# Reading mutations in a minibinder against a CheW-like protein

The surface this binder covers is a largely nonpolar patch of strands and loops, bordered by a helix, on a bacterial CheW-like domain-containing protein. The binder is a helical minibinder of 66 residues.

Target sequence: MKQLLPFTVGYETYALELVEVQEVVENQKIYPFPGSPTIVAGAISFHGRIVPVIDLALLLDLPSGTLGQRLIVLVNQRGPVALGVDQVQAVINVEISPATQVQNYTERSYINDIINWRGKMVGLFDLDRLQLELELLCAQVGG

Starting binder: MTEKEELKKEAKKLIDENEKEAIKAMEAGDEEKAGKLLGAWFPVYLKSPEDRIEFIADELEKLKKQ

Every structure and outcome here is computed, and none is measured.

In the binder's first helix, E19, I23 and M26 lie across target Y31 and the stretch from I44 to I50. The second helix sets L38, F42, Y45 and L46 among target F33, I50, P52 and C138, while its E31 pairs with target K29. From the third, R52 reaches target P80. Each mutant is built on the running best, initially this design, and all mutations are in the binder.

## Y45→F + L46→E + R52→H

What follows from removing a hydroxyl, adding an acid and shortening an arginine?

Prediction: The mutant scores far below the running best, with no reliable placement on the target. L46 originally lies against target P52 and C138, where a charge could be costly, but the other mutations may share the blame.

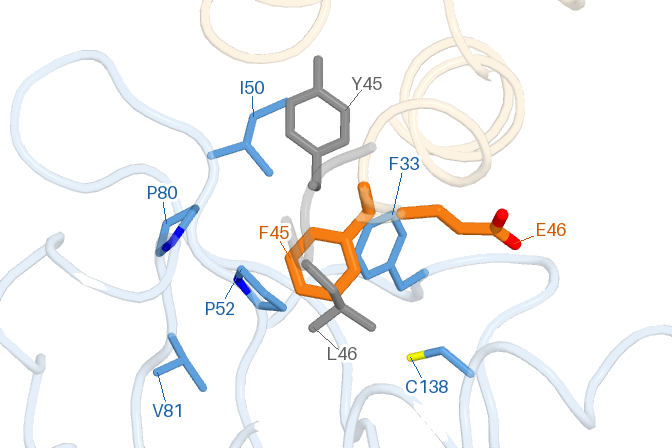
Y45→F + L46→E near target F33, I50, P52 and C138, with old side chains gray, new ones orange and target residues blue. Here and below, any dashes link polar atoms that lie close in one sampled model; only those that persist from model to model count as bonds in the text.

## E19→L + F42→W + Y45→M

How does a more hydrophobic set of side chains fare?

Prediction: It is less likely to bind, by the model. L19 still touches target I50 but cannot make glutamate's hydrogen bond to that backbone or its salt bridge to target R49. W42 reaches target G35 and V141 while leaving V40, and M45 trades target I50 for P52. The lost polar bonds are one plausible cause.

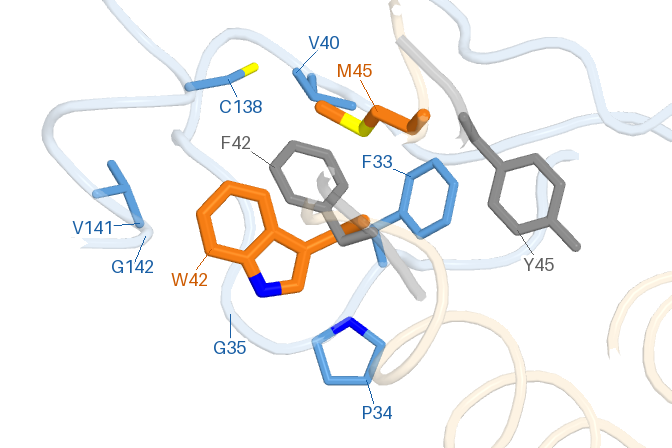
F42→W + Y45→M beside target F33, G35, C138 and V141.

## E19→S + A22→E + F42→V

What if the acid moves along the first helix while position 42 shrinks?

Prediction: The effect is negative. S19 only grazes target I50 and loses the salt bridge to target R49. E22 now meets I50, but binder L38 leaves it, and V42 falls short of target P37, V40 and C138. These effects cannot be separated here.

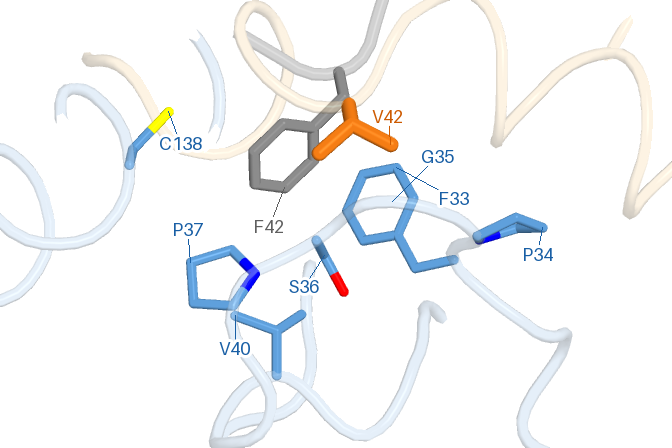
F42→V beside target F33, S36, P37 and C138.

## K20→R + A34→V + K47→M

Does it matter if two lysines are replaced and an alanine grows?

Prediction: The mutant scores above the running best and takes its place. V34, in the second helix, rests on target Y31, where alanine has no lasting contact. Binder A22 also gains target I50, and binder E31 gains target P32. R20 stays off the interface and M47 only skims it, so valine against the aromatic ring is the likeliest contributor, though it is not tested alone.

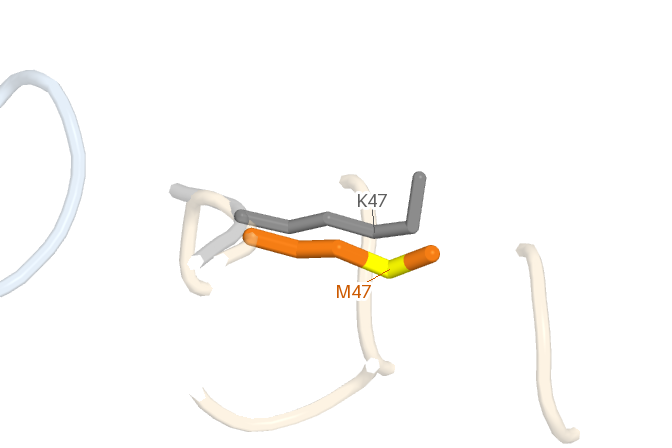
K47→M, with no target residue near enough to draw.

## F42→Y + M47→F + S48→N

What comes of adding a hydroxyl and altering the loop after the second helix?

Prediction: The result is about level, and the mutations are not kept. Y42 has the same partners as phenylalanine. F47 reaches target E135, while N48 touches target Q131 and makes a backbone hydrogen bond with E135. Extra contacts need not improve a design.

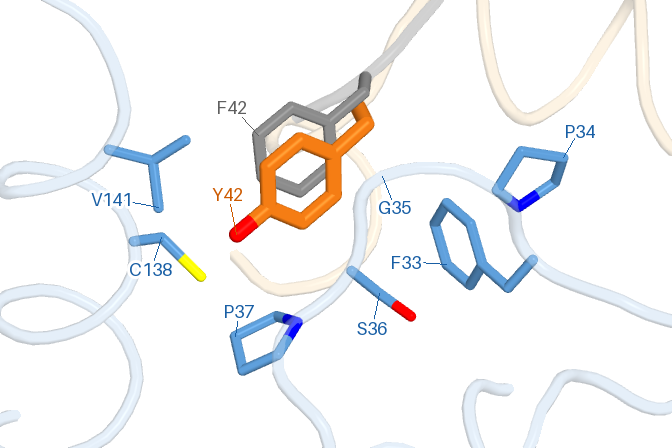
F42→Y among target F33, G35, S36, P37 and C138.

## L38→D

What does aspartate do in the middle of the second helix?

Prediction: The effect is strongly negative. Leucine spans target F33 and I50, whereas aspartate keeps only F33. Binder A22 also loses I50, and binder V34 loses target Y31. A carboxylate probably pays heavily for shedding water among these nonpolar groups.

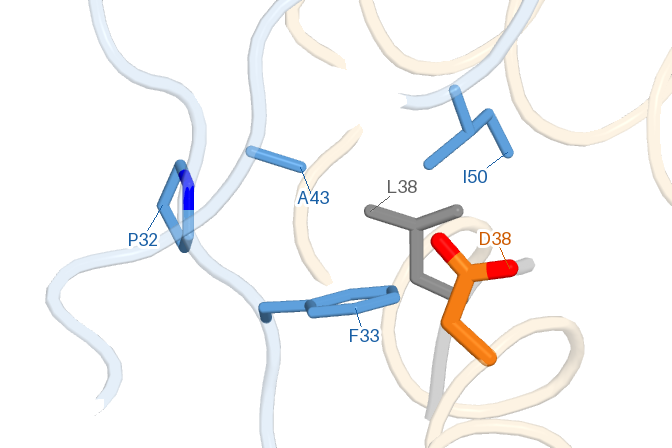
L38→D near target F33, A43 and I50.

## R52→V

How does a short, branched residue compare with arginine in the third helix?

Prediction: It scores below the running best. Arginine lies against target P80, while valine finds no steady partner, and binder E31 slips off target P32. With no salt bridge to the target at stake, arginine's reach may be what matters.

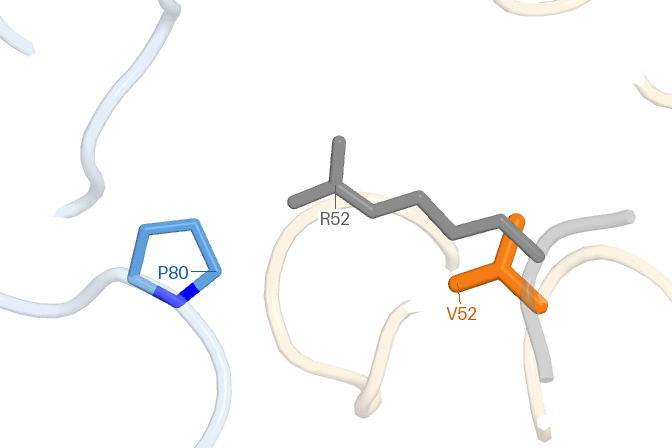
R52→V beside target P80.

## E31→Q + V34→F + P43→A

Suppose the second helix loses a charge and a proline but gains an aromatic ring?

Prediction: By the model, this mutant is less likely to bind. Neutral Q31 gives up the salt bridge to target K29. F34 still touches target Y31, but binder M26 loses its backbone hydrogen bond to that tyrosine, perhaps through crowding. Position 43 has no stable contact either way.

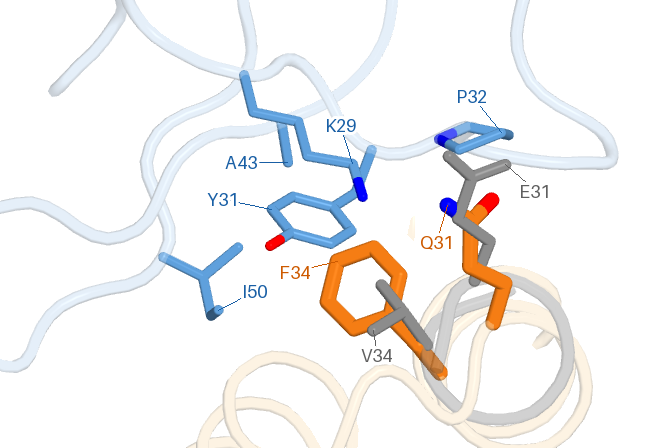
E31→Q + V34→F facing target K29, Y31 and P32.

## I23→R + Y45→F + R52→A

What happens when one helix gains an arginine, another loses one, and a hydroxyl goes?

Prediction: The mutant falls far below the running best and yields no trustworthy complex. I23 normally covers target G48, R49 and I50, so arginine could bring like charges together. Shortening R52 may add to the cost, and the part played by Y45→F is unknown.

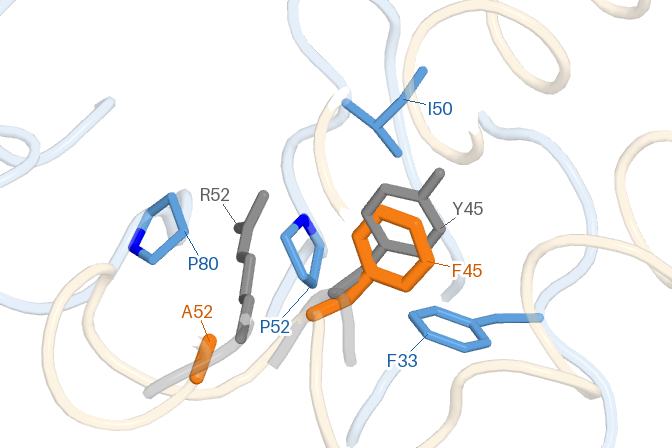
Y45→F + R52→A with target F33, I50, P52 and P80.

## G29→F + E31→R + L46→K

How do a ring in the first loop and two new positive charges fare?

Prediction: The effect is large and negative. F29 meets target K29 and R31 hydrogen-bonds to the backbone of target I30, but the salt bridge to K29 is gone. K46 keeps target C138 while losing F33 and P52. Both the charge reversal and lysine on a nonpolar patch are plausible causes.

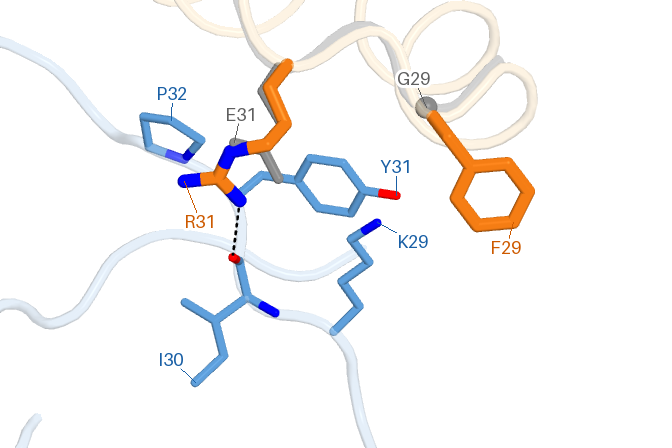
G29→F + E31→R beside target K29, I30, Y31 and P32.

## F42→V

What does valine at position 42 do on its own?

Prediction: It scores about the same, so the running best stands. Valine keeps target F33, G35 and S36 but loses P37 and C138. Neighbours seem to compensate, as binder P43 reaches target C138 and binder L46 reaches target P37 and V40. This suggests that the earlier loss with F42→V owes more to E19→S + A22→E, although the background differs.

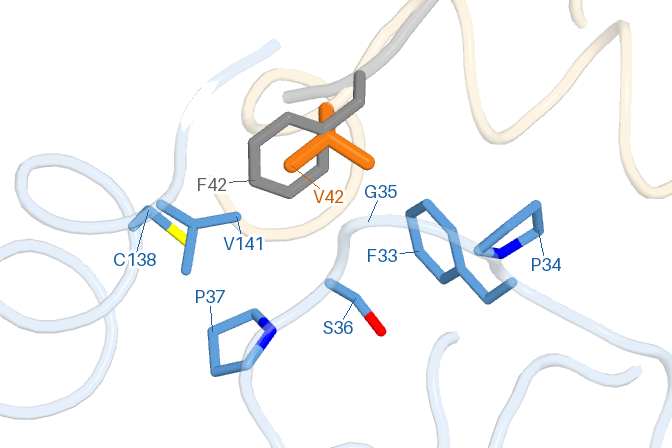
F42→V near target F33, G35, S36, P37 and C138.

## V34→K + P49→F + R52→S

What if lysine enters the second helix while the start of the third changes?

Prediction: The mutant is far less likely to bind, by the model, and its position on the target is uncertain. The replaced V34, P49 and R52 touch target Y31, N76 and P80, respectively. Only R52 has been changed alone, so the loss cannot be apportioned.

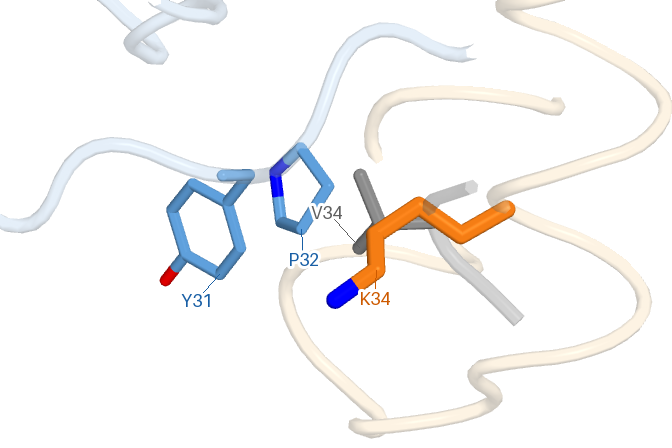
V34→K next to target Y31 and P32.

## I23→W + L38→P + M47→A

How does the binder respond to tryptophan and proline in its helices, with alanine in a loop?

Prediction: It scores far below the running best, and no dependable bound arrangement emerges. I23 and L38 both normally touch target I50. Tryptophan may be too bulky there, and proline, lacking a backbone amide hydrogen, may distort the second helix.

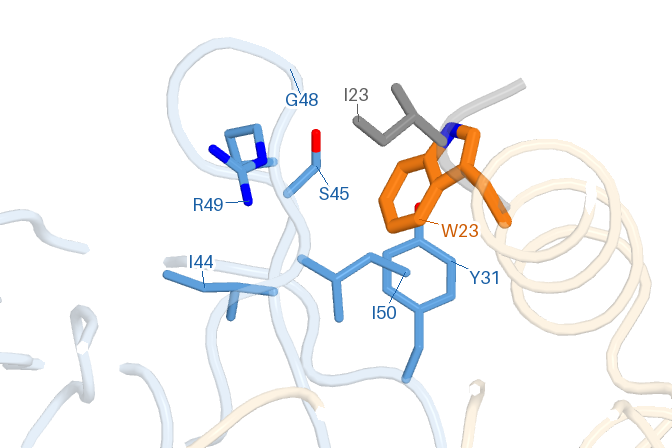
I23→W near target S45, G48, R49 and I50.

## F42→M

What changes when a flexible chain replaces the ring at position 42?

Prediction: The effect is positive, and this mutant becomes the running best. Methionine lies on target F33, G35 and S36, giving up P37 and C138. Valine has those same partners without the gain, so the contacts do not explain it. Methionine may simply adapt more comfortably to the target loop.

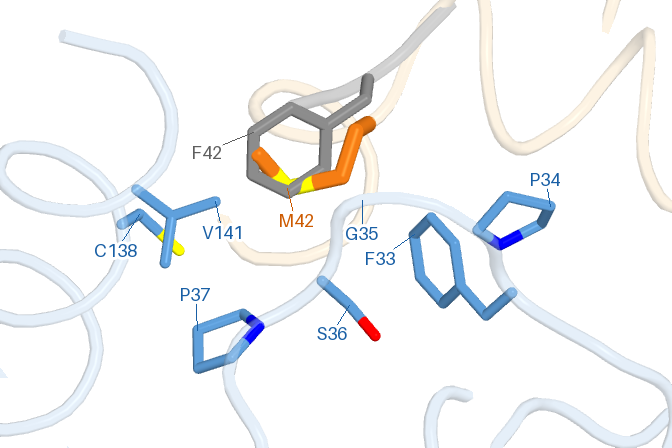
F42→M beside the target loop from F33 to P37.

## K36→R + W41→L + L46→F

What comes of moving aromatic bulk along the second helix and exchanging one base for another?

Prediction: This mutant is more likely to bind, by the model, and all three mutations carry forward. F46 retains leucine's contacts with target F33, V40, P52 and C138, adding S36 and a backbone hydrogen bond with Q131. Binder E31 sits less snugly against target K29 but keeps the salt bridge. Positions 36 and 41 have no steady target partner before or after, so fuller packing at 46 is a reasonable, unproven explanation.

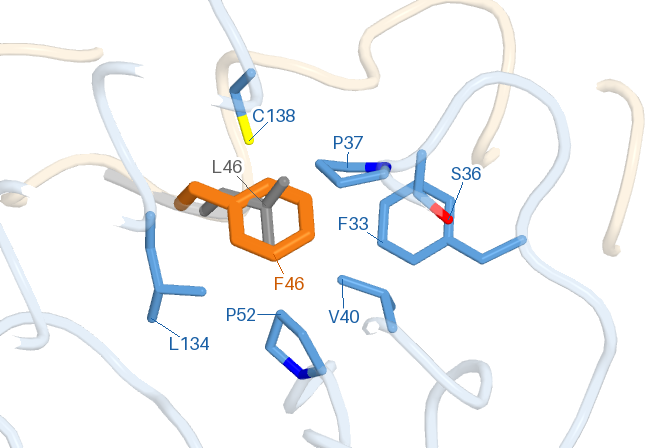
L46→F among target F33, S36, V40, P52 and C138.

## G35→Y

What does a tyrosine do in place of glycine in the second helix?

Prediction: The mutant scores far below the running best. Glycine only brushes target P32 and P34, and tyrosine presses against both. Binder I23 gains target S45, but binder M26, E31 and F46 lose target A43, Y31 and F33, respectively. The ring probably acts as a wedge that shifts the binder.

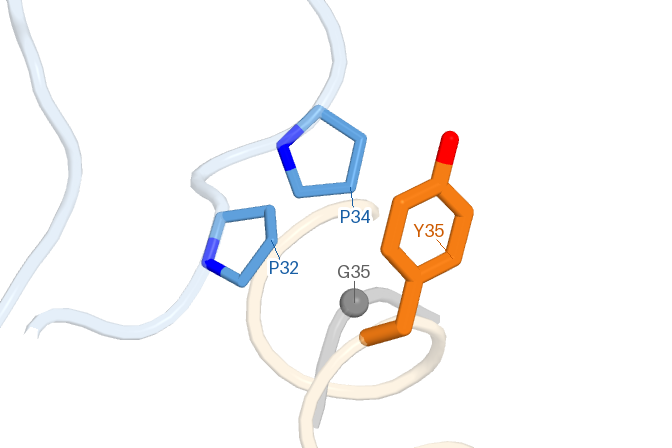
G35→Y facing target P32 and P34.

## A22→Q + I23→F + M42→Q

How do two glutamines and a phenylalanine affect the design?

Prediction: The effect is strongly negative, leaving no credible complex to inspect. A22 and I23 normally sit on target I50, where larger residues may not fit, and Q42 would bring a polar amide toward target F33. Any of these could contribute.

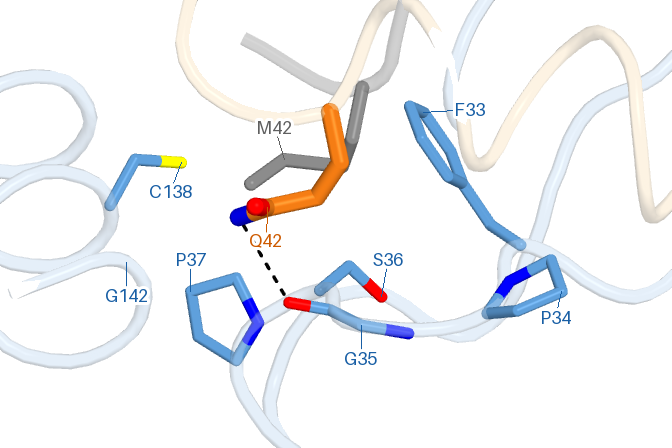
M42→Q near target F33, G35, S36 and C138.

## E19→Q + E31→Y + L38→M

What if two acids become neutral and a leucine becomes methionine?

Prediction: Binding is far less likely, by the model. Q19 loses the hydrogen bond to target I50, tyrosine at binder position 31 cannot form the salt bridge to target K29, and M38 keeps target F33 but not I50. Binder M26 also loses its hydrogen bond to target Y31. New contacts from binder Y45 to target P52, and binder F46 to target V81 and L134, apparently cannot compensate.

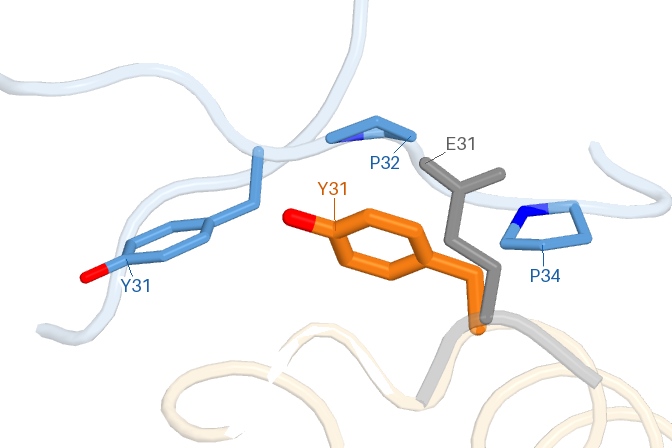
E31→Y near target Y31, P32 and P34, with the old binder overlaid on the new pose.

## What this target wants

The overall best design carries K20→R + A34→V + K36→R + W41→L + F42→M + L46→F + K47→M. It scores far above the start and its interface is confidently predicted, although binder D51 sits near the like charge of target E135.

Final binder: MTEKEELKKEAKKLIDENEREAIKAMEAGDEEKVGRLLGALMPVYFMSPEDRIEFIADELEKLKKQ

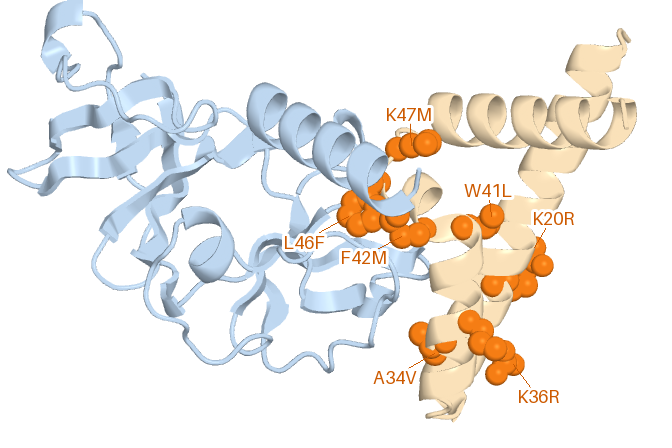
The final complex, with the target pale blue, the binder pale orange and side chains that differ from the start as orange spheres.

The predictions favor a nonpolar core over target F33 and I50, supplied by binder A22, I23, M26, L38 and Y45, with the clearest evidence for leucine at 38. Position 42 accepts valine or phenylalanine but does best with methionine. Valine at 34 against target Y31, and phenylalanine at 46 against target P52 and C138, are supported only as parts of combined mutations.

Around this core, the predictions favor a long arginine at 52 and glycine's small size at 35. Combined mutations also point toward keeping glutamate at 19, for the backbone of target I50, and at 31, for target K29. They argue against charge in the nonpolar core, bulk at 35 and, less directly, proline at 38. A new contact is best judged together with whatever it displaces.